Designing a nanobody against a copper-binding protein

The target is a plastocyanin/azurin family copper-binding protein from Halovivax sp. TS33.

Target sequence: MESRRYALRTIAVAALGGIAGCQGLAGQGSTNDEVDIRAGPRGHLEYDPEELTVSVGDTVVWGFPSENHNVCCVPADSDLADLPAGTEPFASYGDGEPLETVESGETYEHTFDVPGTYVYVCTPHEGAGMTGTVEVRDPAE

Starting nanobody, numbered sequentially rather than by an antibody scheme: DVQLQASGGGSVQAGGSLRLSCVASQNLSSDTLMGWYRQVPGSQRERVALIRSESIAYAGSVEGRFTISRDNAKNSIYLQMNNLKPEDSAVYYCRAVAGRLYWGQGTQVTVSS

Co-folded model of the target and the binder:
């Protein structure tokens, strides 16, 4: 009685659409690999790349290929976080939730409008040294 | 530094097709994130299509109509744009991420009703 539901789940796992799916890749949408920075690639406690240089006005996209990671550029939430004077802090989480993580497969974006060095952290893993840097340069310089 | 040269823009009527090309000045690994962005004057650049190794992502507005591909031997990516609509009119930019975000100069796409 239950074999149809069980078999469909098993068949979906074993589906061989990869070869025939070259055209299907166009319709499958994004994965965490099509992002500018990966938080926790292969479950490692790191951002990849750890350092990224961008221009003023660029939007950076973080992907989360594994669980239990976030993005914190909020000095009130981490002594390691730092950003140029007069800029607003940013984080992947809402106020009052500094340990909230981004669900695996989701993304987070931030647009950098002020030149300077931004140091951000993964709050659950800052003690393990999970930090990253975005260097924002003014293209007129 | 990586230089990116985009080409293939032009004018076309709605329903038409164009193919954009972007050539990188250096060999970039297949694991380098590359893609196409577009910009209408007064707006921010928006993602259109991204490719990294075998992984591909599209903006919802172009999915099913546009196809990104990569030819590593030619250090190039391409954007095949089919069933073009007036809202696809923009300057299209190629981008690569290799320690830094590198942008190409734009190529204009104009789609008339």

All structures and binding outcomes here are computed predictions, not measurements.

Problem: The starting nanobody is the first template. Its Ile56 makes a backbone hydrogen bond to target Glu34, Arg100 rests on target Thr53, and Leu101 lies against target Leu52, Val54 and Asp58. Does the Ile56→Asn/Arg100→Ala/Leu101→Ser variant gain or lose affinity?

Solution: It loses much of its predicted affinity and has no reliable docked position. Serine may strip away a hydrophobic contact at 101, though the three swaps are confounded.

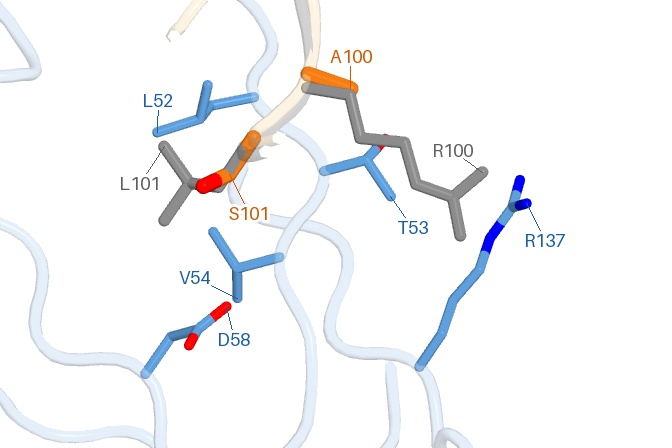
Leu101→Ser/Arg100→Ala on the template's pose near target Leu52, Thr53 and Val54, with old side chains gray, new ones orange and target residues blue. The close-ups each come from a single predicted structure, whose polar contacts are dashed; the text follows the consensus of the predictions, so the two can differ.

Problem: Binder Ser55, in CDR2, grazes target Asp33 and Glu34. After Ser55→Arg, does the nanobody bind more or less avidly?

Solution: Far less avidly, the prediction suggests, with no convincing placement. Arginine complements these acids in charge, so its bulk may be the obstacle.

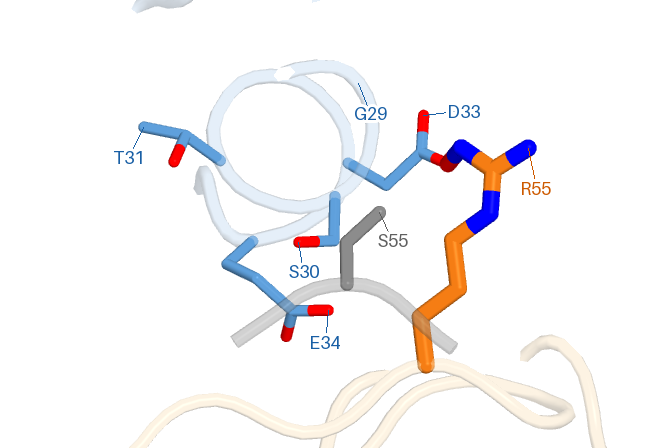
Ser55→Arg with target Thr31, Asp33 and Glu34.

Problem: Binder Leu50, in CDR2, presses against target Glu34. Does Leu50→Ala disrupt association?

Solution: No, predicted association is promoted, and this variant becomes the template. The nanobody shifts, Ala50 only brushes target Glu34, and binder Arg47 gains a hydrogen bond to that glutamate's backbone. A smaller side chain plausibly lets the surfaces settle together.

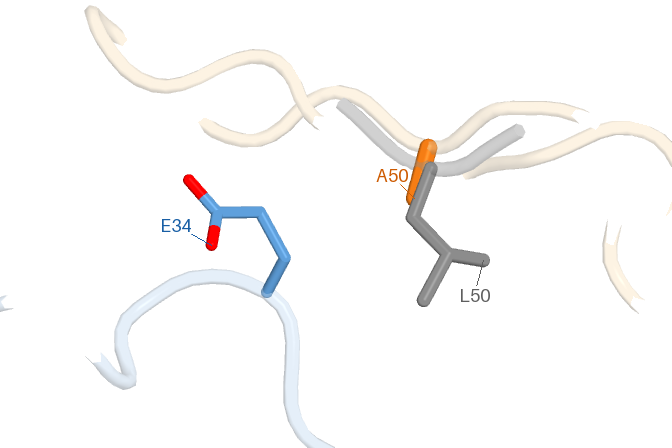
Leu50→Ala with target Glu34.

Problem: Binder Val97, in CDR3, lightly contacts target Asp36 and Leu52. Is the Val97→Pro variant better, worse or tied?

Solution: Much worse in predicted binding, with no dependable complex. Proline restricts the backbone and removes an amide hydrogen, which could distort the loop.

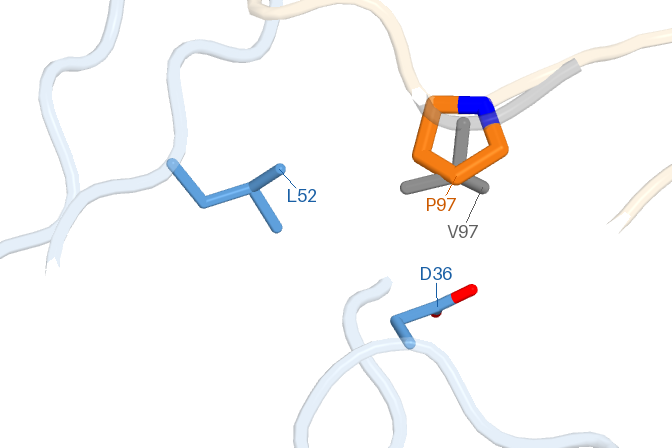
Val97→Pro on the template's pose, with target Asp36 and Leu52.

Problem: Binder Arg100, in CDR3, leans on target Thr53, close to the positive charge of target Arg137. What is the net effect of Arg100→Ala alone?

Solution: Essentially none is predicted, so the template keeps arginine. The pose moves, but Ala100 still meets target Thr53, suggesting that this contact needs no long side chain. The first variant's loss therefore probably involves its other swaps.

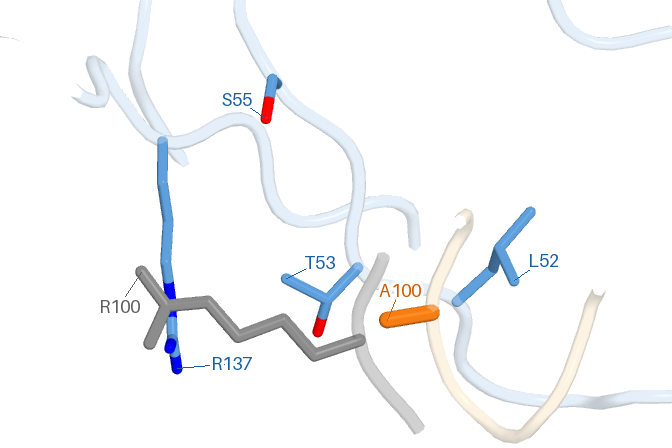
Arg100→Ala with target Thr53 and Arg137.

Problem: Binder Gly99, in CDR3, shares a backbone-to-backbone hydrogen bond with target Thr53. Does Gly99→Gln raise or lower affinity?

Solution: It sharply lowers predicted affinity, leaving the docking uncertain. That bond may depend on a backbone shape or close approach that glycine allows.

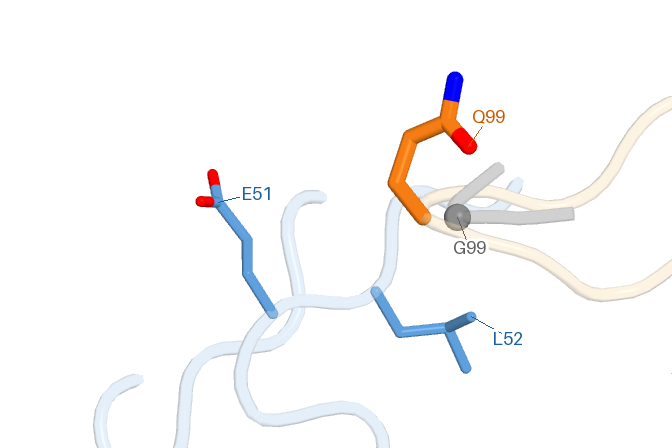
Gly99→Gln with target Glu51 and Leu52.

Problem: Binder Arg100 still sits against target Thr53, near target Arg137. After Arg100→Tyr, is binding tighter or weaker?

Solution: Far weaker, as modelled, and no trustworthy pose emerges. Since alanine is tolerated, the likelier trouble is accommodating a rigid aromatic ring.

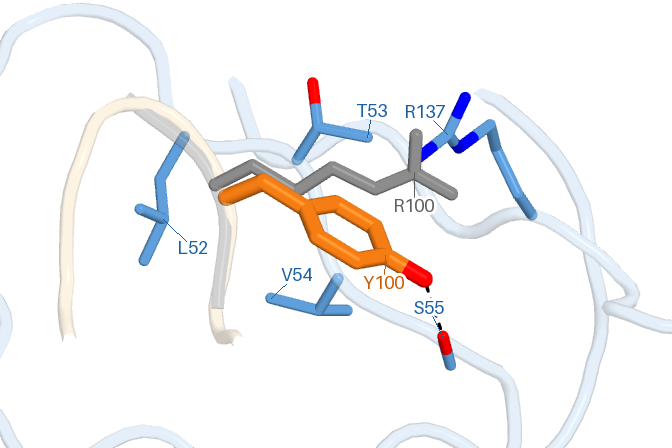
Arg100→Tyr with target Thr53, Ser55 and Arg137.

Problem: Binder Asp31, in CDR1, just reaches target Arg38. Does Asp31→Asn disrupt association?

Solution: Yes, predicted association is severely disrupted. The nanobody repositions, and Asn31 has no lasting target contact. Losing an attraction to the arginine may matter, although so faint a contact hardly explains so large a loss.

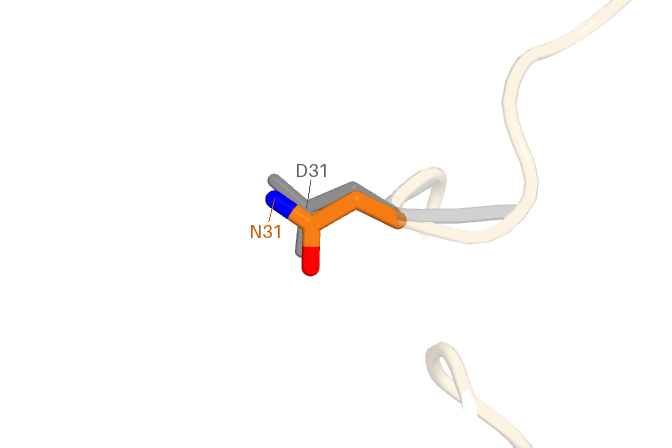
Asp31→Asn, with the template laid onto the new pose and no target residue near enough to draw.

Problem: Binder Arg100 contacts target Thr53 and carries the same charge as nearby target Arg137. Should Arg100→Glu be tagged better, worse or tie?

Solution: Worse, by a wide predicted margin, with no credible docking. Opposite charges ought to attract, so the template's contacts do not explain this result.

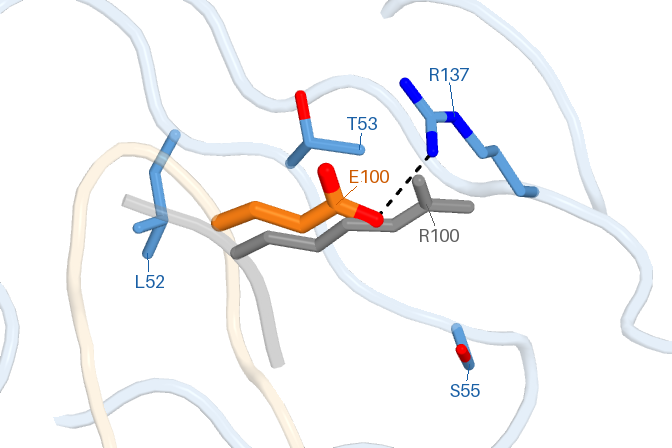
Arg100→Glu with target Thr53 and Arg137.

Problem: Binder Ala50 skims target Glu34, and binder Ala57 rests against it. Binder Leu101 covers target Leu52, Val54 and Asp58 and bonds to the backbone of target Thr53. What is the net effect of Ala50→Pro/Ala57→Gly/Leu101→Met?

Solution: A large gain in predicted binding, making this the new template. In the shifted pose, Pro50 sits against target Glu34 while Gly57 hardly reaches it. Met101 keeps the backbone bond and the contacts with target Val54 and Asp58, and trades target Leu52 for Asp36 and Val60. Binder Leu33 loses target Val35, and binder Arg47 loses its bond to target Glu34.

Flexible methionine may fit the valine-lined patch better, while compact proline may restore contact without crowding. No single swap can be credited.

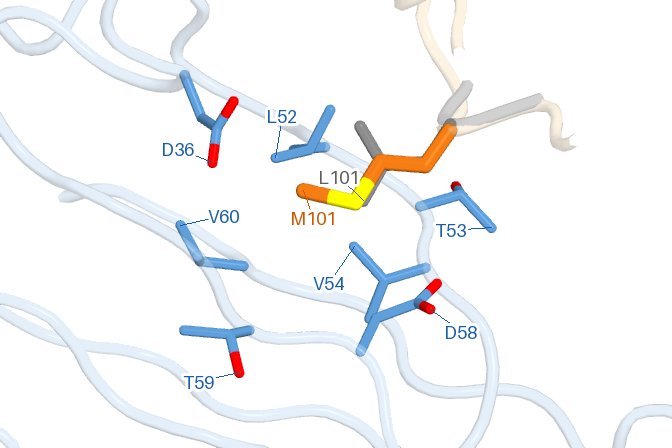
Leu101→Met with target Asp36, Val54, Asp58 and Val60, the previous template laid onto the new pose.

Problem: Binder Ser55 now contacts target Asp33 and hydrogen-bonds to target Glu34. Binder Ala59 has no consistent partner, and Gly99 bonds to target Thr53. Does Ser55→Leu/Ala59→Leu/Gly99→Tyr gain or lose affinity?

Solution: It loses heavily in computed affinity, and its placement is unresolved. Leucine lacks serine's bonding hydroxyl, and tyrosine may strain the loop at 99; either could contribute.

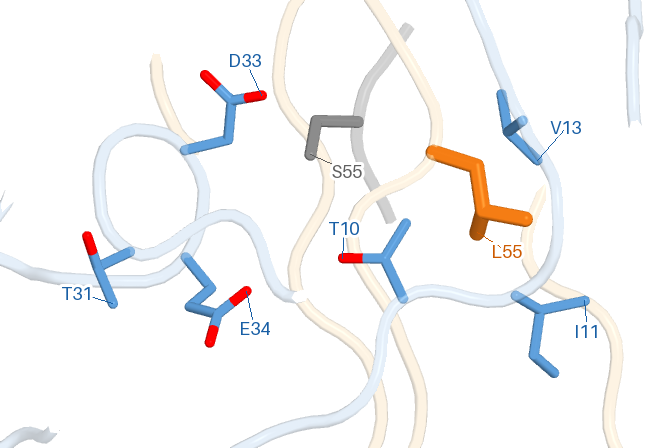
Ser55→Leu with target Thr31, Asp33 and Glu34.

Problem: Binder Ile51 and Ile56 brush target Glu34, the hydrogen-bond partner of binder Ser55. After Ile51→Asp/Ser55→Tyr/Ile56→Phe, does the nanobody bind more or less avidly?

Solution: Much less avidly, by prediction, with no clear binding arrangement. Two aromatic rings might crowd CDR2, and aspartate adds negative charge near an acidic stretch of the target.

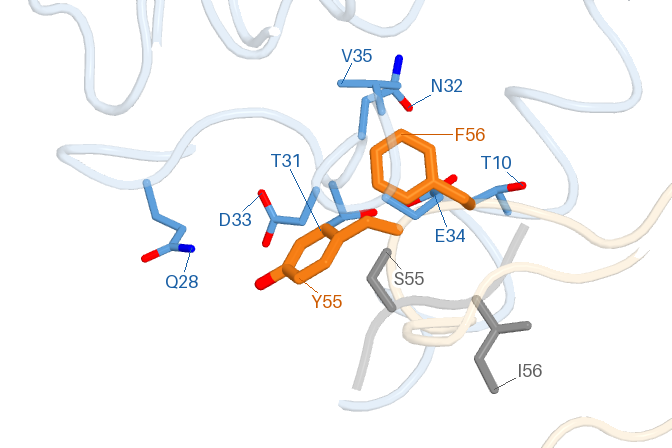
Ser55→Tyr/Ile56→Phe on the template's pose, with target Asp33, Glu34 and Val35.

Problem: Binder Arg52 hydrogen-bonds to the backbone of target Asp33 and Val35, Ser55 bonds to target Glu34, and Val97 grazes target Asp36 and Leu52. Does Arg52→Lys/Ser55→Tyr/Val97→Ser disrupt association?

Solution: Yes, modelled association suffers greatly, and no pose is dependable. Lysine keeps the charge but lacks arginine's forked array of hydrogen-bond donors, one possible cause among three.

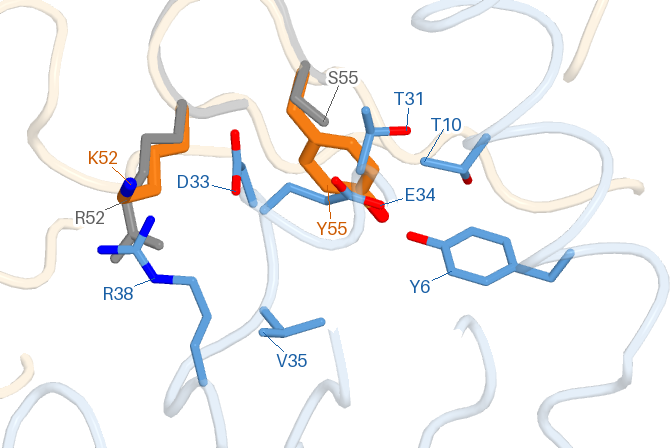
Arg52→Lys/Ser55→Tyr on the template's pose, with target Asp33, Glu34, Val35 and Arg38.

Problem: Binder Arg52 holds the target backbone at Asp33 and Val35, Ile56 skims target Glu34, and Tyr58 has no regular target contact. Is Arg52→Ser/Ile56→Thr/Tyr58→Leu better, worse or tied?

Solution: Far worse in the prediction, without a convincing complex. Serine is probably too short for arginine's bonds, though the other swaps may also unsettle CDR2.

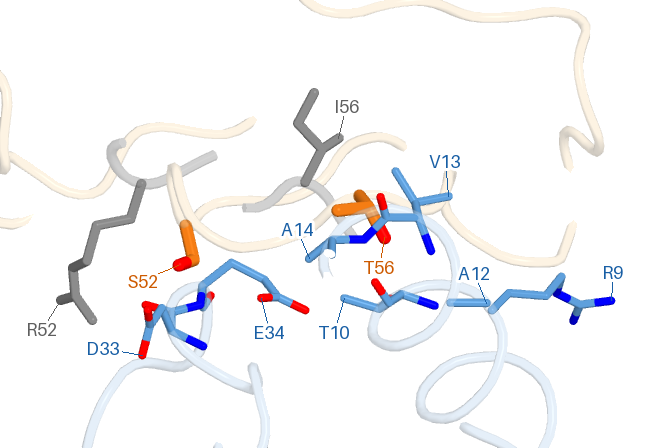
Arg52→Ser/Ile56→Thr on the template's pose, with target Val13, Asp33 and Glu34.

Problem: Binder Pro50 lies against target Glu34, which binder Ile56 grazes. Binder Arg95 forms a salt bridge with target Asp36. What is the net effect of Pro50→Arg/Ile56→Val/Arg95→His?

Solution: A large loss in predicted binding, with uncertain docking. Histidine, shorter and mostly neutral, would likely give up the salt bridge, and arginine may overfill position 50.

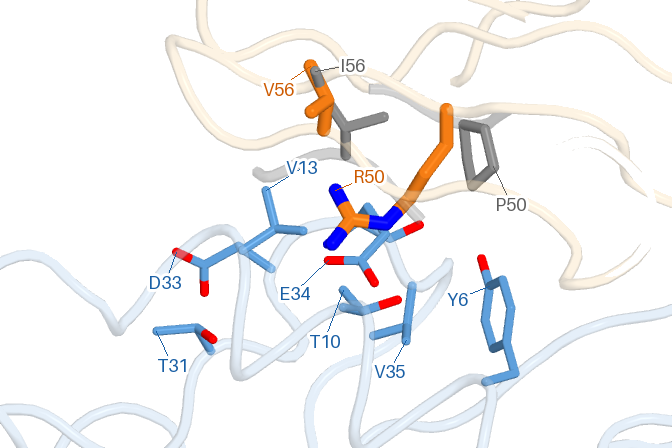
Pro50→Arg/Ile56→Val on the template's pose, with target Asp33, Glu34 and Val35.

Problem: Binder Leu33, in CDR1, contacts target Glu34 and Asp36. Binder Ser55 bonds to that glutamate, while Tyr58 lacks a steady partner. Does Leu33→Tyr/Ser55→Gly/Tyr58→Phe gain or lose affinity?

Solution: It loses a great deal of predicted affinity and cannot be placed reliably. Extra bulk at 33 and the missing hydroxyl at 55 are both plausible causes.

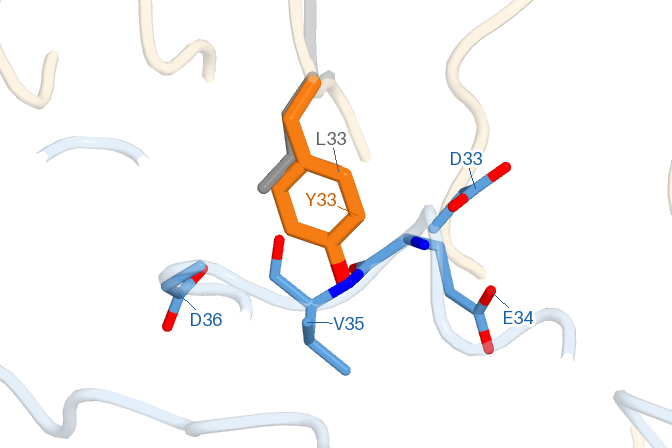
Leu33→Tyr on the template's pose, with target Glu34, Val35 and Asp36.

Problem: Binder Pro50 rests on target Glu34. After Pro50→Arg alone, does the nanobody bind more or less avidly?

Solution: Far less avidly, as computed, with no reliable pose, so the template stands. Alanine outperforms leucine here and proline is accommodated, suggesting that compactness matters more than opposite charge.

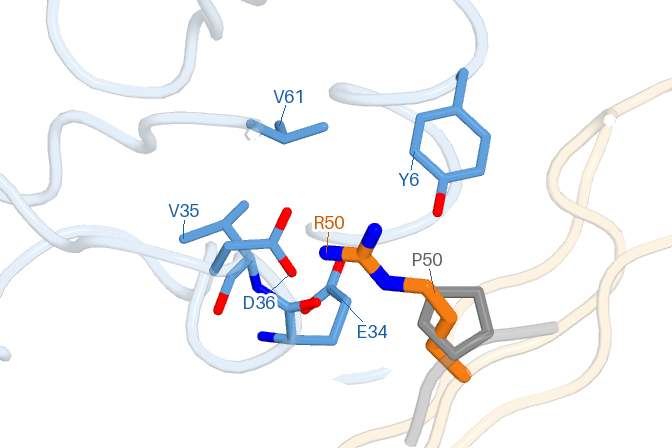
Pro50→Arg on the template's pose, with target Glu34, Val35 and Asp36.

The best design overall carries Leu50→Pro/Ala57→Gly/Leu101→Met relative to the start. Its predicted binding is far better, and its interface is modelled with moderate confidence.

Final sequence: DVQLQASGGGSVQAGGSLRLSCVASQNLSSDTLMGWYRQVPGSQRERVAPIRSESIGYAGSVEGRFTISRDNAKNSIYLQMNNLKPEDSAVYYCRAVAGRMYWGQGTQVTVSS

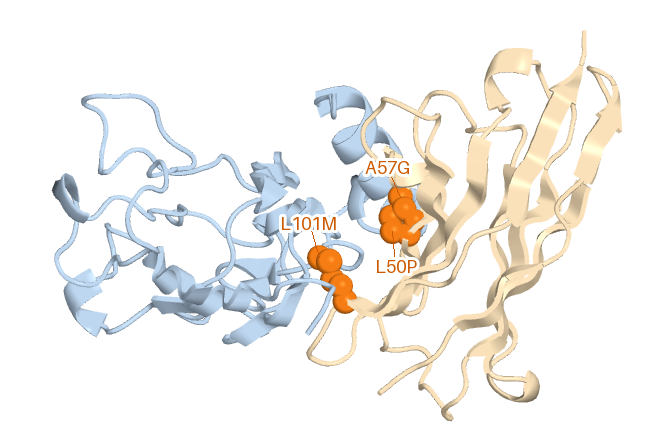
The final complex, with the target pale blue, the binder pale orange and side chains that differ from the start as orange spheres.

Along the target's acidic stretch from Asp33 to Asp36, the predictions favor a compact residue at binder position 50. Around it, the best binder keeps Leu33 for packing, Arg52 for bonds to the target backbone, Ser55 for a small hydroxyl and Arg95 for a salt bridge, though of these four only Ser55 is swapped alone. Along target Thr53 to Val60, they favor binder Gly99 and a hydrophobic residue at 101, methionine in the best design. Both bond to the backbone of target Thr53, while binder Trp103 bonds to target Asp58.

Binder position 100 accepts arginine or alanine. The predictions argue against tyrosine or glutamate there, arginine at 50 or 55, proline at 97, glutamine at 99 and asparagine at 31. On this surface, they appear to reward fit more than added complementary charge.